# Side-chain changes in a nanobody directed at DksA

An arginine in a loop of the bacterial RNA polymerase-binding transcription factor DksA lay at the centre of the site, flanked by helices rich in charged residues. All structures and shifts in binding described here were computed, and none was measured.

Target sequence: MNQRQLRSIKKLLAAQRQELLAEAERTVVRMHTAAQNFADPTDRASLESDRNATLRIRDRERKLLAKIDLALERISDGTYGVCEECGEPISVDRLRARPVTTRCINCKAEQEAEERRKGNG

Starting nanobody: DVQLVESGGGLVQAGGSLRLSCAASGFADKPVNAYWGRQAPGKGREWVSDIAQFTQYKYYASSVKGRFTISRDNAKNTLYLQMNNLKPEDTALYYCVKDPMAGYDNQDYVWGQGTQVTVSS

Modelled complex:
């Protein structure tokens, strides 16, 4: 993977990181405002359901941010784009589609097959 | 409780076309977050095509570029692969893979059972 390809993926990851942080900030503001504005018990029950859905979304965003930060770290230390299991290069087009990918499709499929055999599946 | 069901495979002569579908049920994620892979008899799995997570650009393995087109219908929660100018080397079990946005938990990956494509010379 050449330097132009790495720079392009780094820019994509940085832009997505910025977008997720901004989305997380809007979520915090929405939760704070909603909690301040409702006194009606019916509104509070509806707010609690909405808050639980929002917390699930925020958990997914936090996990994706962590993967983005790991990918940026790997770009910086020169290990990006290599399957963490077998050491083979991951294709540039696959990485452009899913830049936080750490395993080639073969190693991912093998891991799942092993887990099914152990789970008697 | 996520399931992926592939369809549209079959026997076709070289130069022919097929359209594969990957219908997702029980998905919490919209739009459907899956990509296409294939496995020829006695060979490892090959990544085929994906829609970019952040940019919505469409990416293809070099072996299929210009012949295959990926698309998605969000209302039907279905991913498609239009395959044109099919060659005998395209003979494989075609499957879709749900790659979780978070990717933190192994249980987040879902693999379809696949649909067989056989291209006669």
């Amino acid at each position: 993977m050449n330097q132009r390809q790495l720079r392009s993926i780094k820019k994509l990851l940085a832009a997505q990181r910025q977008e997720l942080l901004a989305e997380a900030e809007r979520t915090v503001v929405r939760m704070h405002t909603a909690a301040q504005n409702f006194a009606d018990p019916t509104d509070r029950a509806s707010l609690e359901s909405d808050r639980n859905a929002t917390l699930r979304i925020r958990d997914r965003e936090r996990k994706l941010l962590a993967k983005i930060d790991l990918a940026l770290e790997r770009i910086s230390d020169g290990t990006y784009g290599v399957c963490e299991e077998c050491g083979e290069p991951i294709s540039v087009d696959r990485l452009r589609a899913r830049p936080v990918t750490t395993r080639c499709i073969n190693c991912k499929a093998e891991q799942e097959a092993e887990e099914r055999r152990k789970g008697n599946g | 409780d996520v399931q992926l069901v592939e369809s549209g495979g079959g026997l076709v002569q070289a130069g022919g076309s097929l359209r594969l579908s990957c219908a997702a049920s029980g998905f919490a994620d919209k739009p459907v977050n899956a990509y296409w892979g294939r496995q020829a008899p006695g060979k490892g799995r090959e990544w085929v095509s994906d829609i970019a997570q952040f940019t919505q650009y469409k990416y293809y393995a070099s072996s299929v570029k210009g012949r295959f087109t990926i698309s998605r219908d969000n209302a039907k929660n279905t991913l498609y692969l239009q395959m044109n100018n099919l060659k005998p080397e395209d003979t494989a079990l075609y499957y879709c893979v749900k790659d979780p946005m978070a990717g933190y938990d192994n249980q987040d990956y879902v693999w379809g059972q696949g649909t067989q494509v056989t291209v006669s010379s």

Numbering runs sequentially along each chain and follows no antibody scheme. The arginine, target R98, initially met binder N33 and Y35 in CDR1, D50 in CDR2 and D99 in CDR3. Each candidate was made by changing binder residues in the best design so far and was compared with that design.

1. F54M+G103P ranked about level with the start and was not kept. In CDR2, F54 had rested against target L12, Q16 and P99, whereas methionine met A15 and Q16. In CDR3, proline exchanged a backbone hydrogen bond to target K67 for contact with L64. The pose shifted, and gains may have offset losses.

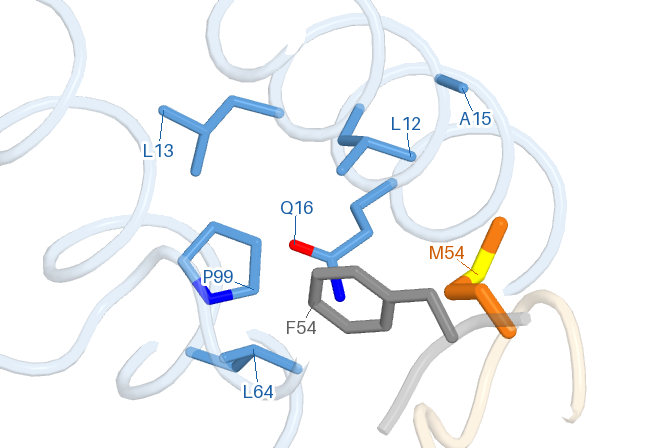
F54M is shown near target L12, A15, Q16 and P99, with the old side chain gray, the new one orange and target residues blue. Throughout, dashed lines are the polar contacts of just the one model drawn; some don't hold up in repeat predictions, and the text doesn't count them.

2. I51N+D99N ranked far lower. Binder I51 in CDR2 had made no consistent target contact, while D99 had lain against target R98. The candidate could not be placed reliably. Either losing a charge beside the arginine or disturbing the nanobody's own packing could have been responsible.

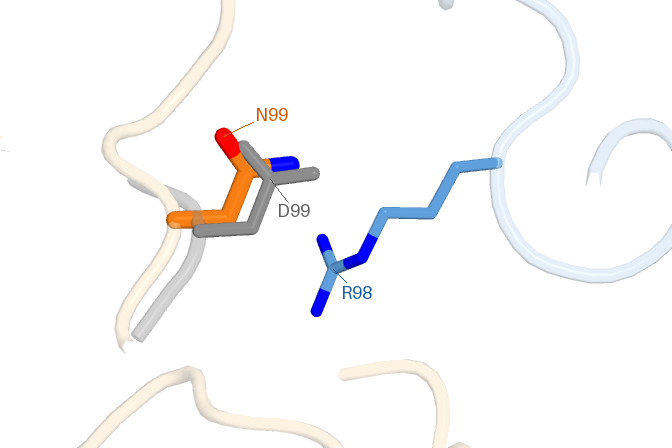
D99N is shown beside target R98.

3. Y59G+G103N was a poorer predicted binder, with an uncertain pose. It removed a CDR2 ring that had covered target D93, R96 and A97, and replaced the glycine whose backbone bonded to target K67. The two effects could not be separated.

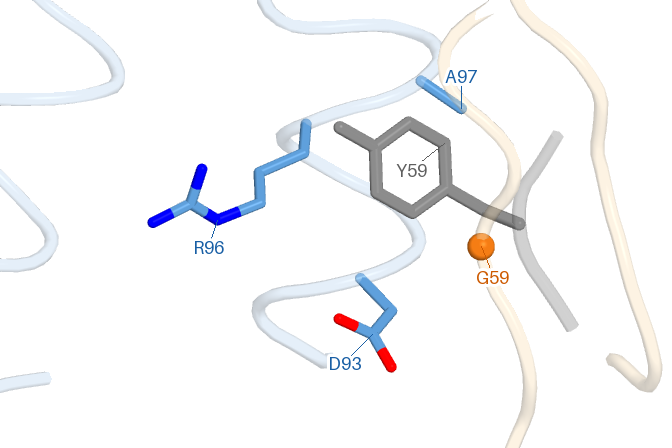
Y59G is shown with target D93, R96 and A97.

4. F54I+G103W was expected to be a much weaker binder. Isoleucine replaced the ring lying on target L12, Q16 and P99, and tryptophan added bulk where glycine had bonded to target K67. Lost packing and crowding were both plausible, but no dependable pose distinguished them.

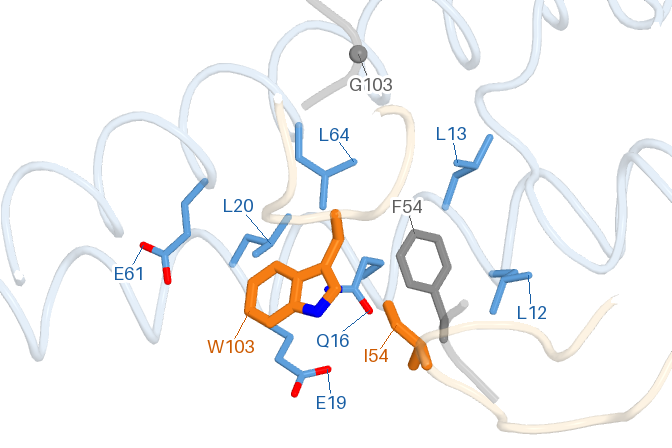
F54I+G103W is laid onto the earlier design's pose, near target L12, Q16, E61 and L64.

5. D99Q alone ranked far lower and left the pose unresolved. Glutamine is neutral and longer than the aspartate that had touched target R98, suggesting that charge, compact size or both mattered here.

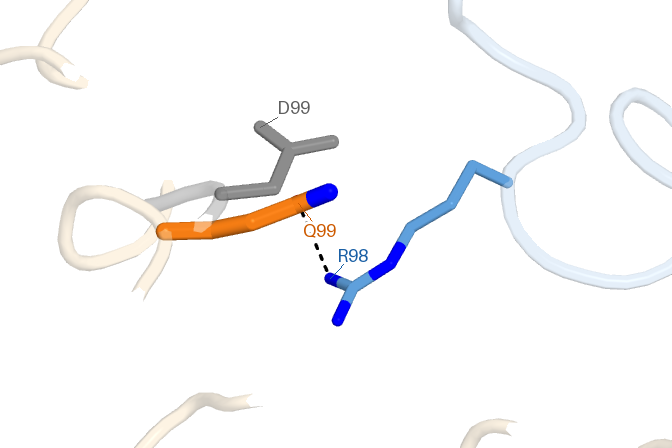
D99Q is shown beside target R98.

6. N106D+Y109K, both in CDR3, was expected to hurt binding greatly. Binder N106 had hydrogen-bonded to target Q111, and Y109 had leaned on target K108. Placing one lysine beside another may have caused repulsion, although the new contacts were uncertain and neither change was isolated.

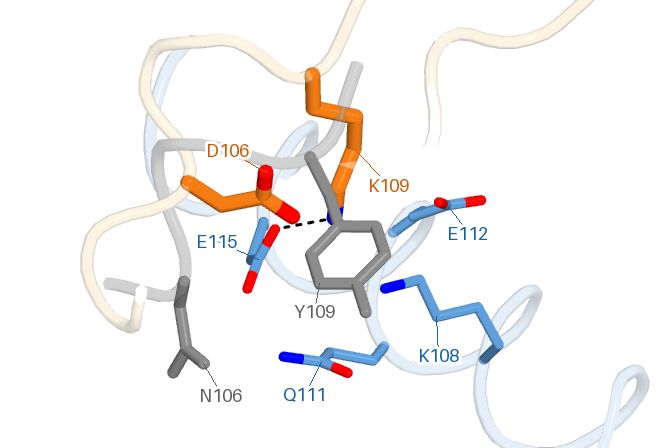
N106D+Y109K is shown with target K108, Q111, E112 and E115.

7. D99F was a far poorer predicted binder and had no reliable pose. Aromatic rings can stack on arginine, yet phenylalanine, like glutamine, could not stand in for aspartate beside target R98. This supported a preference for a short acid.

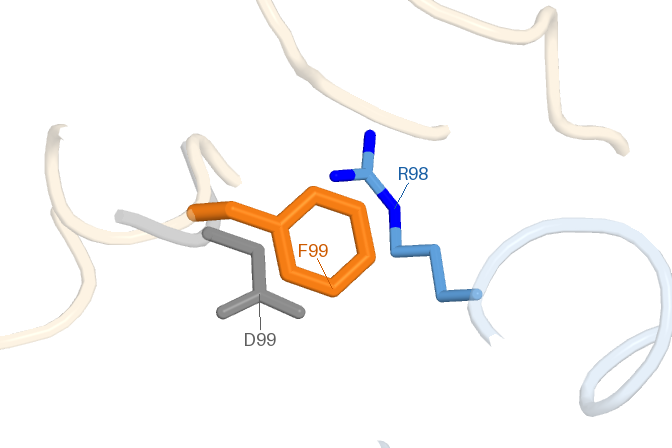
D99F is laid onto the earlier design's pose beside target R98.

8. With N33R, the design ranked far lower. Asparagine had hydrogen-bonded to target R98, and a long, positive replacement probably crowded or repelled that residue. The modelled complex was too uncertain to show which.

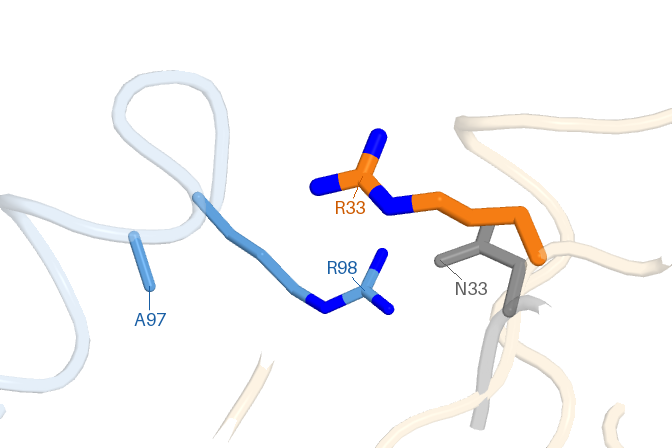
N33R is shown with target A97 and R98.

9. Q53G, in CDR2, was expected to weaken binding sharply and gave no trustworthy pose. Q53 had formed a backbone-to-backbone hydrogen bond with target A97. Glycine could in principle do the same, so the contact did not explain the result; added loop flexibility was one possibility.

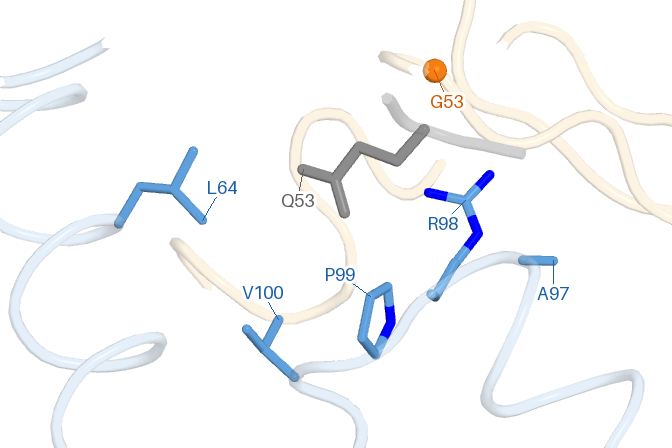
Q53G is laid onto the earlier design's pose near target A97, R98 and P99.

10. D108L ranked higher and became the best design so far. The CDR3 aspartate had lacked a lasting partner, whereas leucine lay against target E112. Removing an acid near that glutamate may have eased repulsion while adding nonpolar contact, outweighing the lost hydrogen bond from binder N106 to target Q111.

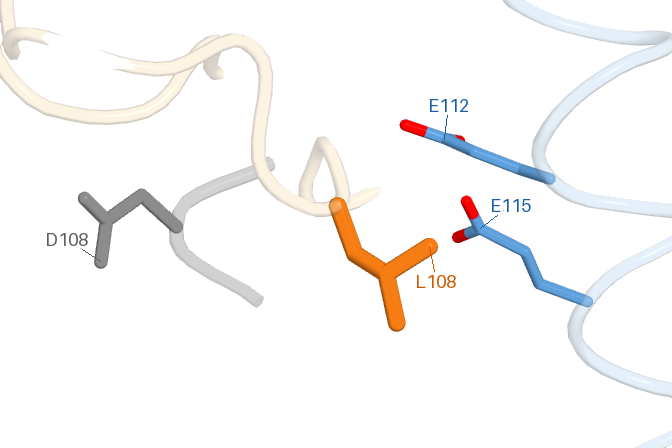
D108L is shown near target E112 and E115, with the old binder laid onto the new pose.

11. F54I+L108Y was expected to be a weaker binder than the D108L design. Isoleucine kept contact with target Q16 but lost L12 and P99, and tyrosine did not maintain leucine's contact with target E112. Reduced packing at either position could have accounted for the decline.

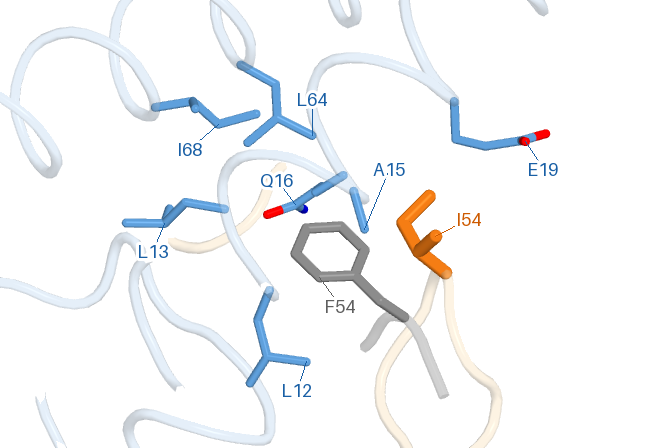
F54I is shown among target L12, A15, Q16 and L64.

12. D29S+Y104D left the ranking essentially unchanged and was not carried forward. Serine gave up a CDR1 salt bridge to target R60. In CDR3, Y104 had rested on target K63, while aspartate only grazed K67. Both original contacts appeared dispensable, though a new contact between binder Y35 and target I105 may have compensated.

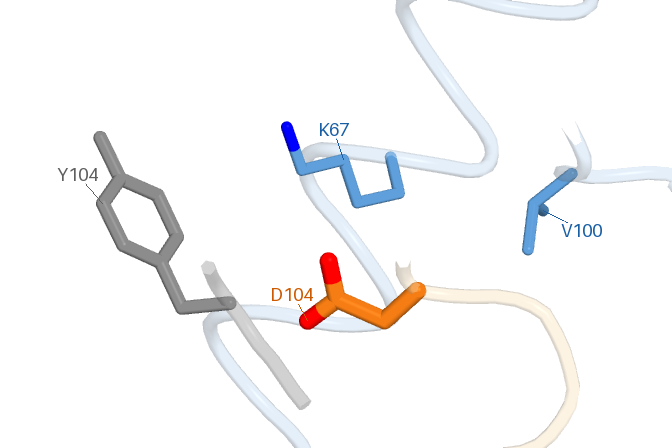
Y104D is shown near target K67 and V100, with the old binder laid onto the new pose.

13. Y35F+G103E was a better predicted binder, and both changes were kept. Phenylalanine retained contact with target R98 and also reached I105, a suitable partner for a nonpolar ring. Glutamate traded glycine's backbone bond to target K67 for packing against the positive R60. Binder Y109 also gained a hydrogen bond to target R94. Neither change could be credited alone.

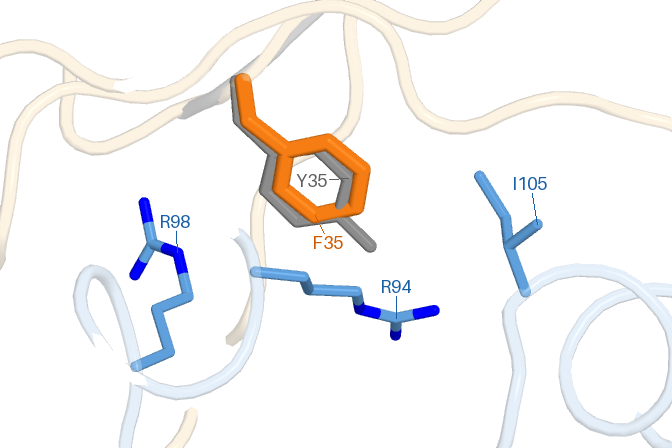
Y35F is shown with target R94, R98 and I105.

14. N33D+Q107D was expected to help and gave the new best design so far. At binder position 33, the hydrogen bond to target R98 became a salt bridge. In CDR3, D107 kept the backbone bond to target K108 and added a salt bridge to K67. Pairing acids with these basic residues was the likely benefit, though each one's share was unknown.

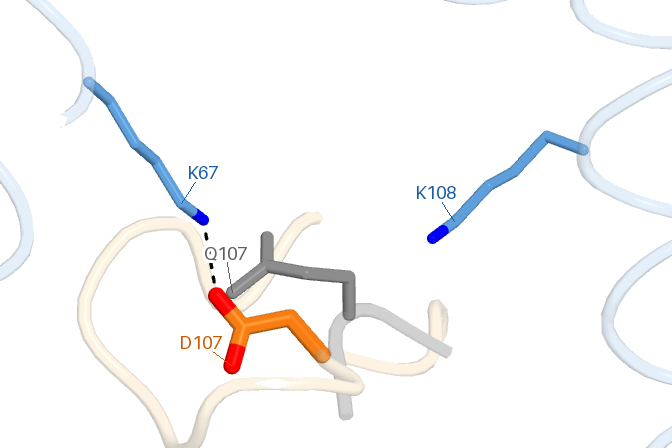
Q107D is shown with target K67 and K108.

15. D33N+Y109K ranked far lower. The salt bridge to target R98 reverted to a hydrogen bond. Lysine lost tyrosine's hydrogen bonds to target R94 and E112 and its packing on K108, instead touching E112 and pairing with E115 in a shifted pose. The new salt bridge apparently could not repay the combined losses.

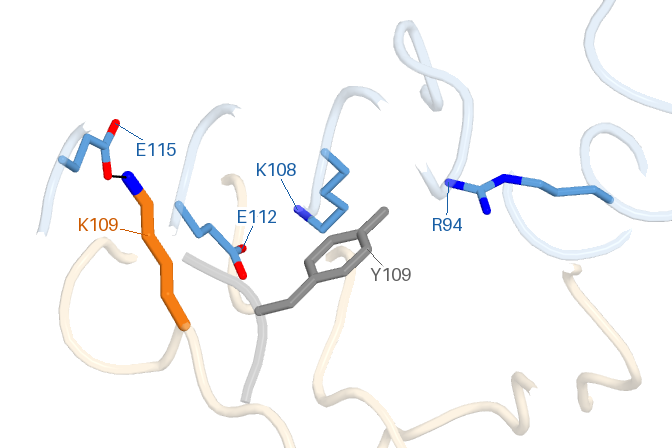
Y109K is shown with target R94, K108, E112 and E115.

16. The single reversion F35Y was a poorer predicted binder, which supported phenylalanine in its own right. Tyrosine touched target R98 as well as I105, where phenylalanine in this background touched only I105, but binder F54 lost target A15 and E19. The hydroxyl may have been costly to bury or may have nudged neighbouring contacts.

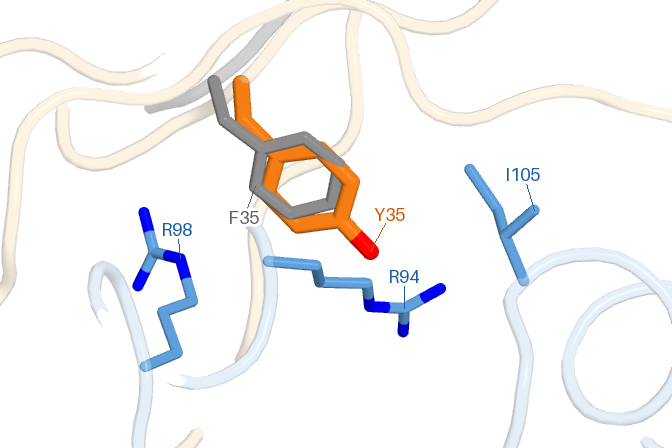
F35Y is shown with target R94, R98 and I105.

17. A52I, in CDR2, was expected to be a much weaker binder. Both side chains lay against target A97, but with isoleucine present, binder F54 lost target A15 and Q16. The larger, branched residue probably displaced the loop from a close fit.

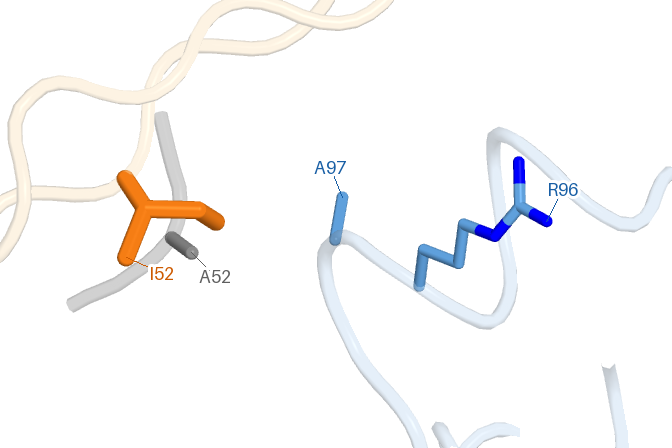
A52I is shown beside target R96 and A97.

18. D33Y+D107W ranked lower. Tyrosine only brushed target R98, while tryptophan kept the backbone bond to target K108 and spread over Q111 and E115. The salt bridges to target R98 and K67 both disappeared, and aromatic packing seemed an inadequate substitute.

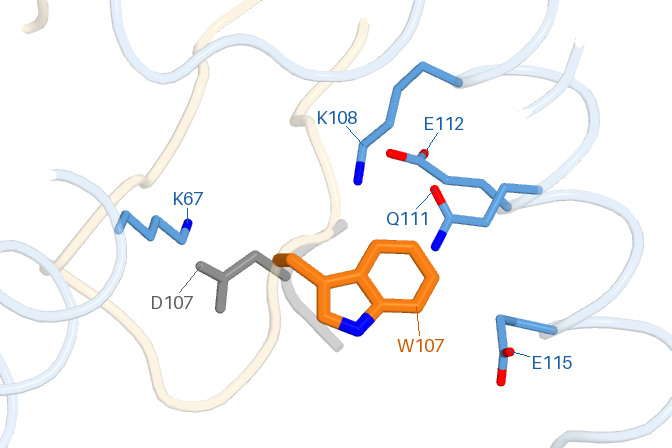
D107W is shown with target K67, K108, Q111 and E115.

The best design overall was candidate 14, which carried N33D+Y35F+G103E+Q107D+D108L. It ranked far higher than the start, and its interface was predicted with confidence.

Final nanobody: DVQLVESGGGLVQAGGSLRLSCAASGFADKPVDAFWGRQAPGKGREWVSDIAQFTQYKYYASSVKGRFTISRDNAKNTLYLQMNNLKPEDTALYYCVKDPMAEYDNDLYVWGQGTQVTVSS

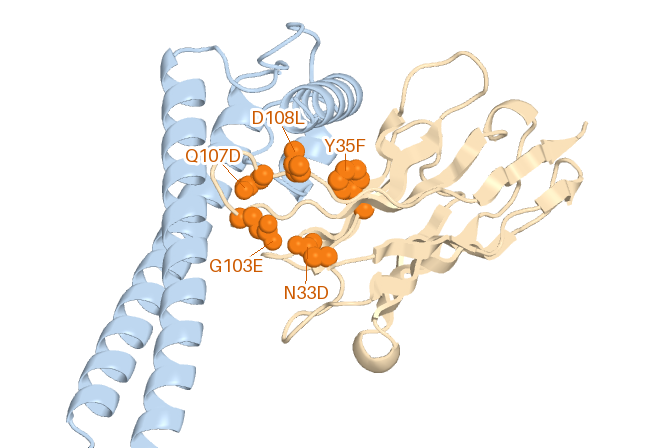
The final complex is shown with the target pale blue, the binder pale orange and side chains that differ from the start as orange spheres.

The predictions favored short acids around target R98, with binder D33 and D50 forming salt bridges and D99 lying alongside, and a further acid at binder 107 facing target K67. Nonpolar contacts surrounded these: phenylalanine at 35 on target I105, a small alanine at 52 on target A97, and leucine at 108 on target E112 and E115. Binder F54 covered the target helix from L12 to E19, Y59 covered target D93, R96 and A97, and Y109 reached target R94 and K108, although these rings were changed only alongside other residues. Binder framework residues R45, W47, K65, Y95 and W111 also made contacts but were never varied.

The predictions most clearly disfavored replacing binder D99, or placing arginine at 33, a bulky residue at 52 or glycine at 53. Tyrosine at 35 carried a smaller penalty, and both candidates containing lysine at 109 ranked far lower.